A leucine on the surface of a helix lay at the heart of this site, with other hydrophobic side chains around it and an arginine next door. It belonged to our target, the PIN family toxin component of a toxin-antitoxin system from an Omnitrophica bacterium. Every structure and binding effect here was predicted by computation, and none was measured.

The target sequence: MKIILDTNVLVSGIFFRSGPPGKIVIAFIEDKIELIITPNILTEYIDVIKRLQHNFPDVNIDQFLNKLLRYSNIHIPNELPFPICRDPKDDKFIACAITSKTKIIVSGDKDLIDISGYHRIEVLKPTQFVSRYLN

The starting minibinder, 67 residues long: QRPLTRAEREARESEVALANFRKAARSRPFTEAATEHMELLARIIAEFVPLTPEVLQAIDDELAALQ

Predicted starting complex, target first:
């Protein structure tokens, strides 16, 4: 099953393992789901992870990023014809979904949730995704 | 069979990263923006995956071919 994670869900899952984001990251590690990324999404992931790592010295981010680079499905995005999200920085997740023909974005961000249904893309909160697909 | 050494594991990881890089390259449109994305991906891979000299050269060759 192919999904796209917004940055806060991925980062929360890496650093806070007991909640729904943690279950999603564990599912990727266990090869139960496929994460779809683009290089600019990956840059944002890395930027936020590096800012938070000093608060979580026991978490091996290099090992996780090594696995992500080897086993994620990486697409080079097409540009959107016009801005979609209220925050233009979120448009990269929409571009990723359209380019890769991925129908699920997991996010708690209201701006992404508000575009749910665009190009048949469904934006699910982490709790909704876990409840529906990861029992 | 014997467990892999560190060097053998890193060589395998390097080859898997190259395969994923090539897969991304094959799925892209031929545009200036695609070149920038592939260059960015190559830099990130080199930072987090210990790459053999052979894989480093292969990635550089792929990037040069985009130009």
């Amino acid at each position: 099953m192919k999904i796209i994670l917004d940055t806060n869900v991925l980062v929360s899952g890496i650093f806070f393992r007991s909640g729904p984001p943690g279950k999603i990251v564990i599912a990727f590690i266990e090869d139960k789901i496929e994460l779809i990324i683009t290089p600019n999404i990956l840059t944002e992931y890395i930027d936020v992870i590096k800012r938070l790592q000093h608060n979580f010295p026991d978490v091996n981010i290099d090992q996780f990023l090594n696995k992500l680079l080897r086993y994620s499905n990486i697409h080079i995005p097409n540009e959107l014809p016009f801005p979609i999200c209220r925050d233009p920085k979120d448009d990269k997740f929409i571009a990723c979904a359209i380019t890769s023909k991925t129908k699920i974005i997991v996010s708690g961000d209201k701006d992404l949730i508000d575009i749910s249904g665009y190009h048949r893309i469904e934006v699910l909160k982490p709790t909704q995704f876990v409840s529906r697909y990861l029992n | 069979q014997r467990p892999l050494t560190r060097a053998e594991r890193e060589a395998r990881e390097s080859e898997v990263a190259l395969a994923n890089f090539r897969k991304a390259a094959r799925s892209r449109p031929f545009t200036e923006a695609a070149t920038e994305h592939m260059e960015l991906l190559a830099r990130i891979i080199a930072e987090f995956v210990p790459l053999t000299p052979e894989v480093l050269q292969a990635i550089d060759d792929e990037l040069a071919a985009l130009q």

That leucine was the target's L69. The binder's first helix ran past target R70 and I74, while its second covered a hydrophobic surface that included P39, I46 and L69. Each variant was compared with the best design so far, which I'll call the reference.

With N20Q/A24F/L41V, the binder seemed, in the prediction, to bind far less strongly than the reference. Binder N20 had hydrogen-bonded to the target backbone at L69 and S72, while A24 and L41 had both rested against target I74. The variant had no reliable placement, so I could only infer that resizing these side chains spoiled a close fit.

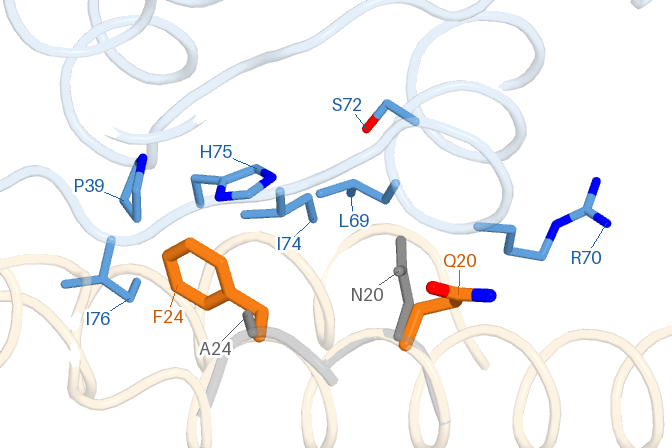
N20Q and A24F laid onto the earlier pose, with old side chains gray, new ones orange, and target residues including L69, S72 and I74 blue. In every panel, a dashed line is a polar contact in that particular model; some don't hold up in repeat predictions, and the text doesn't count them.

Predicted affinity after E13F/F48Q stood far below that of the reference. E13, on the first helix, had hydrogen-bonded to target N66, and F48, ending the second, had covered target I46, L65 and L69. A polar contact turned greasy and a greasy one turned polar, and either mismatch might have been enough.

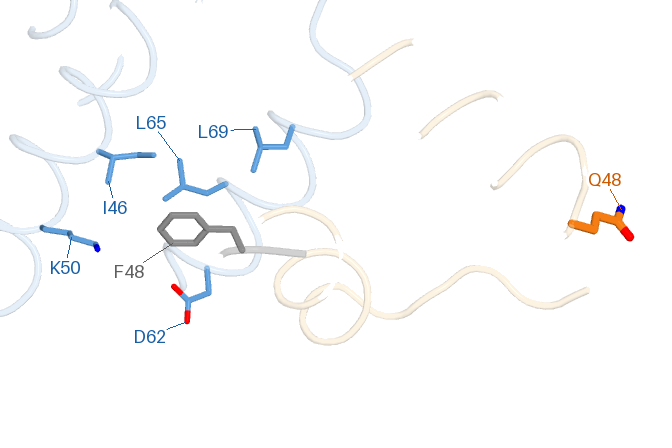
F48Q overlaid on the earlier pose, near target I46, L65 and L69.

The computed binding call for V16P/V49G/D60L was a large loss. Binder V16 had leaned on target R70 and V49 on target L69, whereas D60, in the third helix, had no lasting contact. Proline tends to break helices and glycine has no side chain to bury, so both were plausible causes.

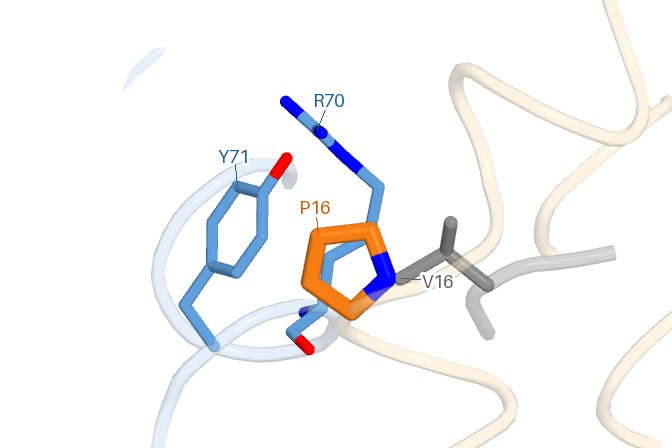
V16P on the earlier pose, beside target R70 and Y71.

Compared with the reference, the binder carrying E13Y/H37W/L41V showed a large loss of predicted affinity. On the second helix, H37 had nestled among target P39, N40, I76 and P77, with L41 also against P39. Tryptophan may have been too bulky there, or valine too short, though the model settled on no arrangement that could tell us.

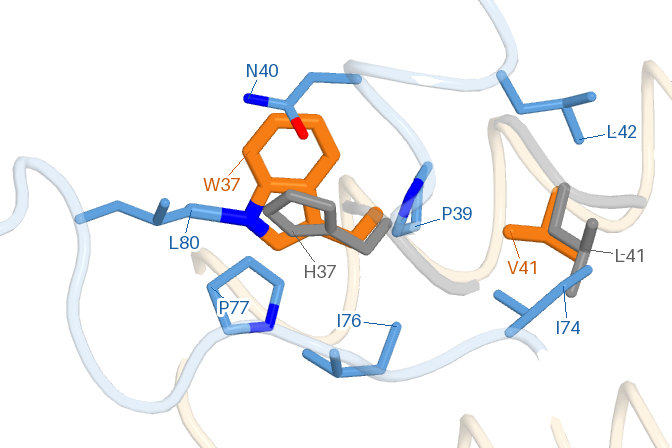
H37W and L41V with target P39, I74, I76 and P77.

Next came N20M/L41P, which sharply diminished modelled binding. Methionine lacked the amide with which binder N20 had held the target backbone. Proline probably distorted the second helix just where L41 had met target P39 and I74.

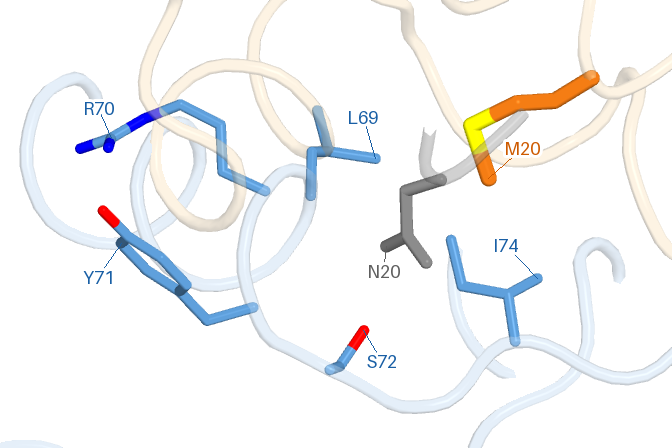
N20M superimposed on the earlier pose, near target L69, S72 and I74.

The P29D/A34Q variant appeared to bind less strongly than the reference, a plain predicted loss. The binder's loop position 29 had no lasting contact before or after. A34 had only grazed target I76, while Q34 lay against it and hydrogen-bonded to target N78 and the P77 backbone. Elsewhere, binder E13 gained a salt bridge to target R70, but E13 and F48 lost their hydrogen bonds to target N66, and binder R28 left I76. The new contacts apparently did not repay the cost.

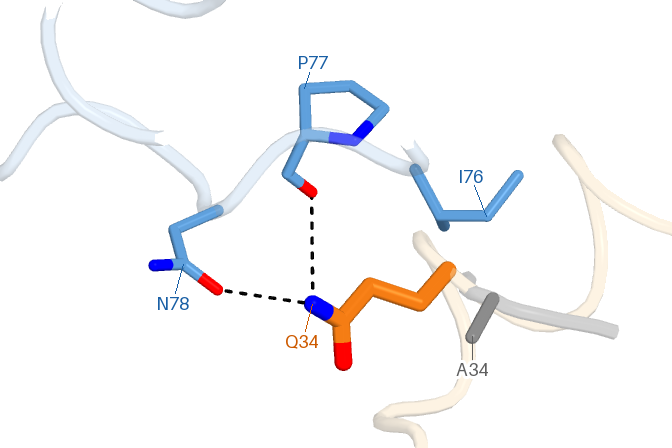
A34Q with target I76, P77 and N78.

After A17G/K23E, expected affinity fell far below the reference. These first-helix residues had merely brushed target R70 and N73, respectively, so the contacts explained little. Glycine may have loosened the helix, or the charge reversal may have mattered.

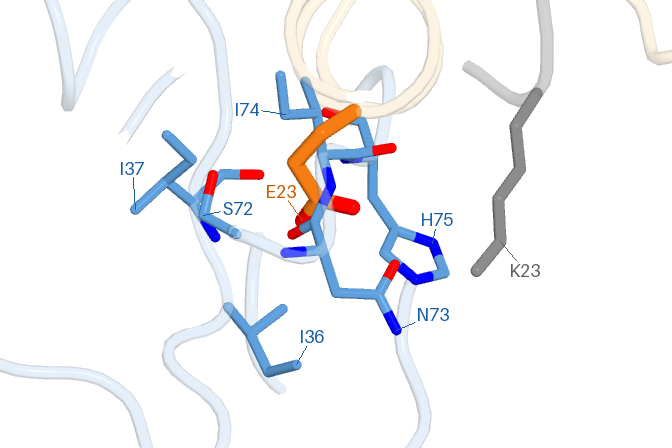
K23E placed on the earlier pose, near target S72, N73 and I74.

For E47M/F48I, the computed call was a gain in binding, and this variant became the reference. Binder position 47 traded a salt bridge with target K50 for packing against I46. I48 kept contact with target L65 and L69 and lay against N66, but lost the backbone hydrogen bond there and no longer reached I46 or D62. Farther away, binder A24 and P29 settled onto target I76, while E13 let go of N66 and R70, and N20 of S72. Added hydrophobic contact may have outweighed the polar losses, but neither swap was tested alone.

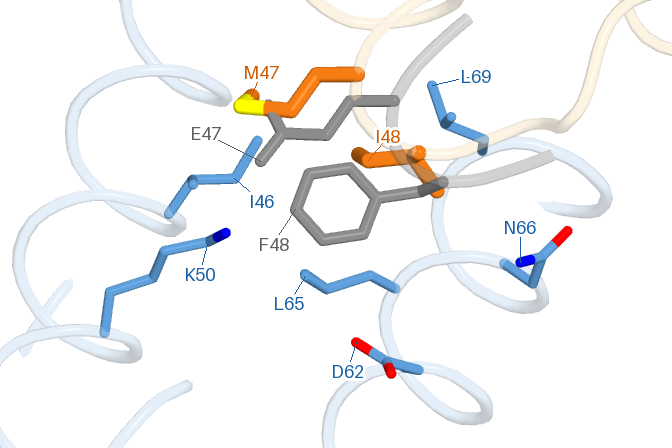
F48I and E47M with target I46, K50, L65 and L69.

Against that new reference, the binder carrying V16E/K23R/I48F showed a gain in predicted affinity and was carried forward in turn. Where binder V16 had simply leaned on target R70, E16 formed a salt bridge with it and a hydrogen bond to Y71, a natural pairing for a carboxylate. R23 only skimmed target S72. The restored F48 reached target I46 again and regained its backbone hydrogen bond to N66, and binder E13 and N20 recovered their lost contacts, although packing on target E79 and N40 slipped away. The glutamate offered an attractive explanation, but the credit belonged to the swaps as a group.

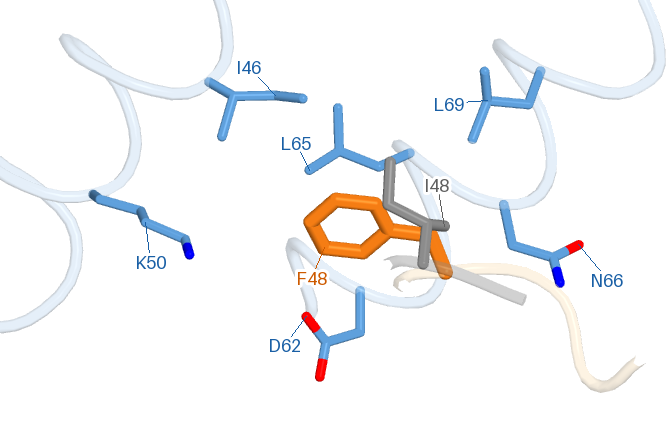
I48F among target I46, L65, N66 and L69.

Then came A17R/S27N/F48H, and computed binding was greatly diminished. Binder A17 and S27 had been marginal, near target R70 and H75. Histidine kept a ring at position 48, but a smaller, more polar one, which probably suited the target's L65 and L69 poorly.

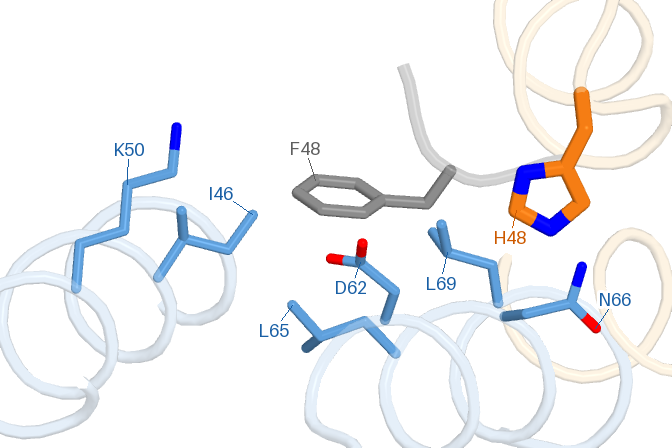
F48H laid onto the earlier pose, facing target I46, L65 and L69.

It seemed from the prediction that E16Q/A24L/L41A bound far less strongly than the reference. Glutamine removed the charge that had paired with target R70. Around target I74, binder position 24 grew while 41 shrank, perhaps crowding one spot and hollowing out another.

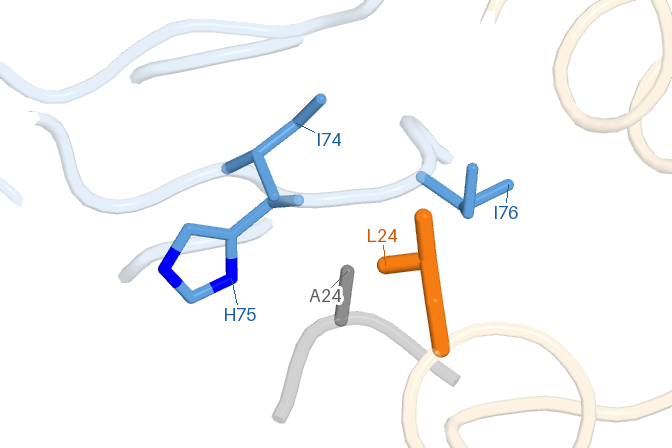
A24L beside target I74, H75 and I76.

Modelled affinity after E16Q/N20Y/F48I stood far beneath that of the reference. Isoleucine at binder position 48 had already appeared in an improved design, so my suspicion fell more on the lost charge at 16 and especially on the tyrosine, a large ring where N20 had approached the target backbone.

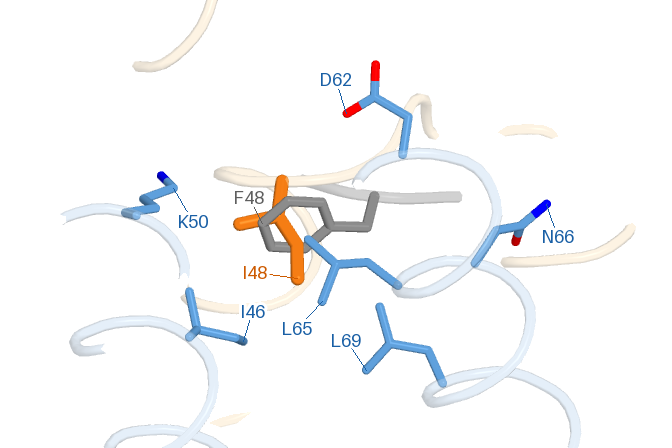
F48I with target I46, L65, N66 and L69.

The call for N20Y/A24Y/P29Y was a large predicted loss of binding. These compact binder residues had followed the target surface from L69 past I74 and I76 to N78. Tyrosines may have held the binder away from it, although there was no trustworthy structure to check.

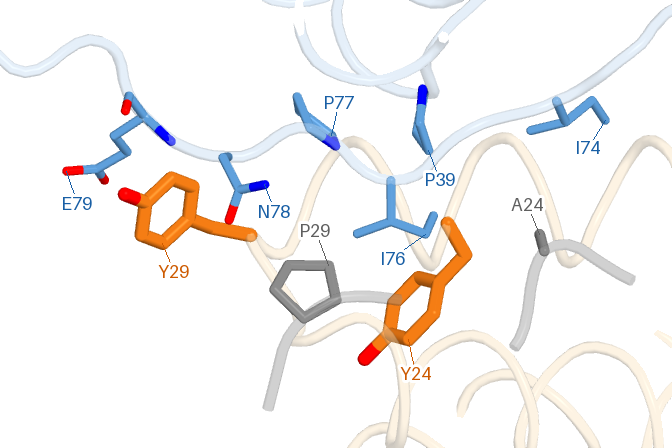
P29Y and A24Y overlaid on the earlier pose, near target I74, I76 and N78.

Relative to the reference, S27L/P29L/F48I brought a large loss of computed affinity. Binder S27 had hardly met target H75, but P29 had rested on I76 and N78. Losing the rigid proline might have relaxed that loop, while isoleucine may have covered less at the other end of the site.

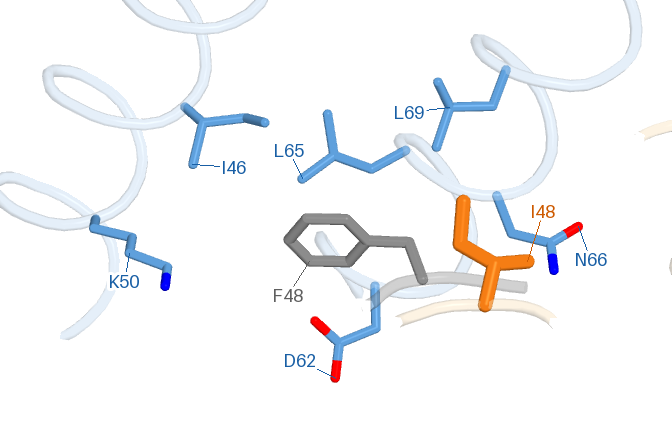
F48I on the earlier pose, near target I46, L65 and L69.

When A34M/I45V was examined, predicted binding dropped steeply. These second-helix residues had made only glancing contact with target I76 and L69, respectively, and the contacts did not explain so large an effect.

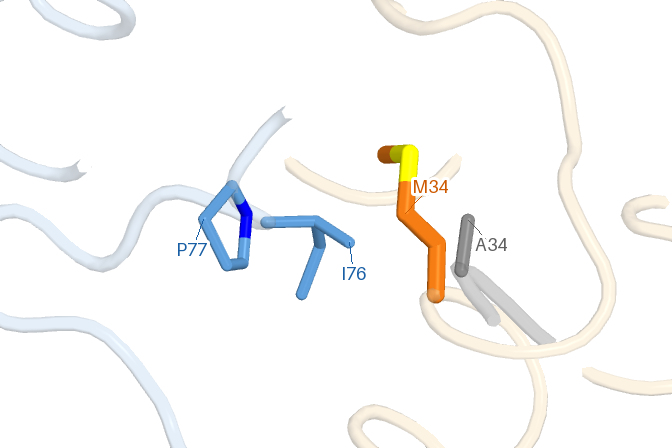
A34M superimposed on the earlier pose, beside target I76 and P77.

The N20S/L40P variant was expected to bind far less strongly than the reference. Serine could still hydrogen-bond, but may have been too short to reach the target backbone as N20 had. Proline replaced a binder leucine lying on target P39 and probably strained the second helix as well.

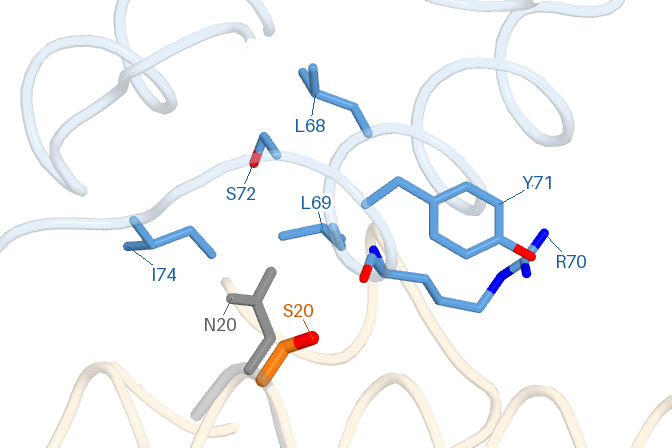
N20S placed on the earlier pose, near target L69, S72 and I74.

With T35I/H37S/L40E, computed affinity lay far below the reference. Binder T35 had no persistent contact, but H37 and L40 had both covered target P39. Shrinking one and charging the other plausibly left that nonpolar ring without a suitable partner.

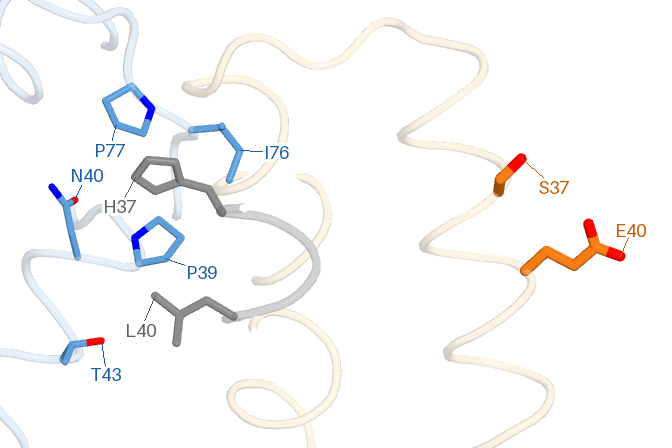
H37S and L40E laid onto the earlier pose, near target P39, N40 and I76.

The predicted binding call for N20S/A33Q/F48V was a large loss. Binder A33 had scarcely reached target E79, so the likelier causes were the shortened side chains at 20 and 48, both of which had engaged target L69.

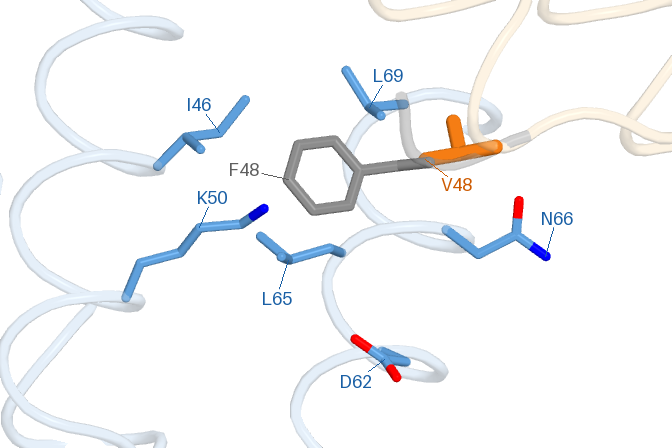
F48V with target I46, L65 and L69.

The best design overall was therefore the start plus V16E/K23R/E47M, with phenylalanine back at 48, and it was predicted to bind far better than the start.

Its sequence: QRPLTRAEREARESEEALANFRRAARSRPFTEAATEHMELLARIIAMFVPLTPEVLQAIDDELAALQ

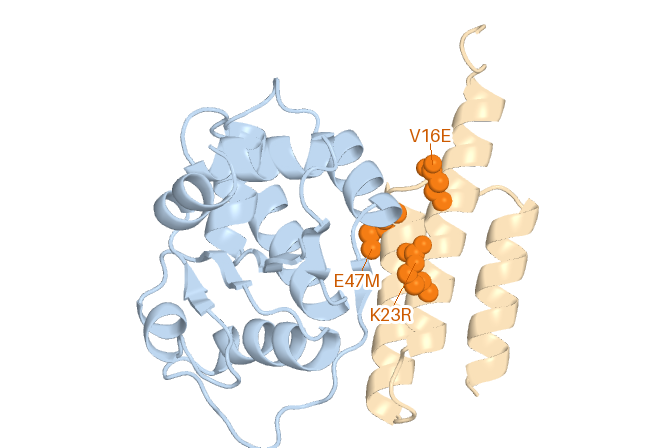
The whole final complex, with the target pale blue, the binder pale orange, and side chains that differ from the start as orange spheres.

So what did this target want? The predictions favored a hydrophobic face on the binder's second helix, with L40, L41, I44 and F48 covering target P39, I74, I46, L65 and L69, and with H37 and M38 against target I76. Position 48 took phenylalanine or, in one setting, isoleucine. Methionine at 47 came along with a gain, though it was not a steady contact in the final complex. On the first helix, the favored residues were glutamates at 13 and 16 facing target N66, R70 and Y71, asparagine at 20 for the target backbone, and a small alanine at 24, followed by proline at 29 in the loop.

The predictions disfavored variants with prolines inside the contact helices, bulk at 24, any tested replacement of N20, H37 or L41, or polar side chains at 40 and 48. Those swaps always came in company, so each warning remained an inference about its own position.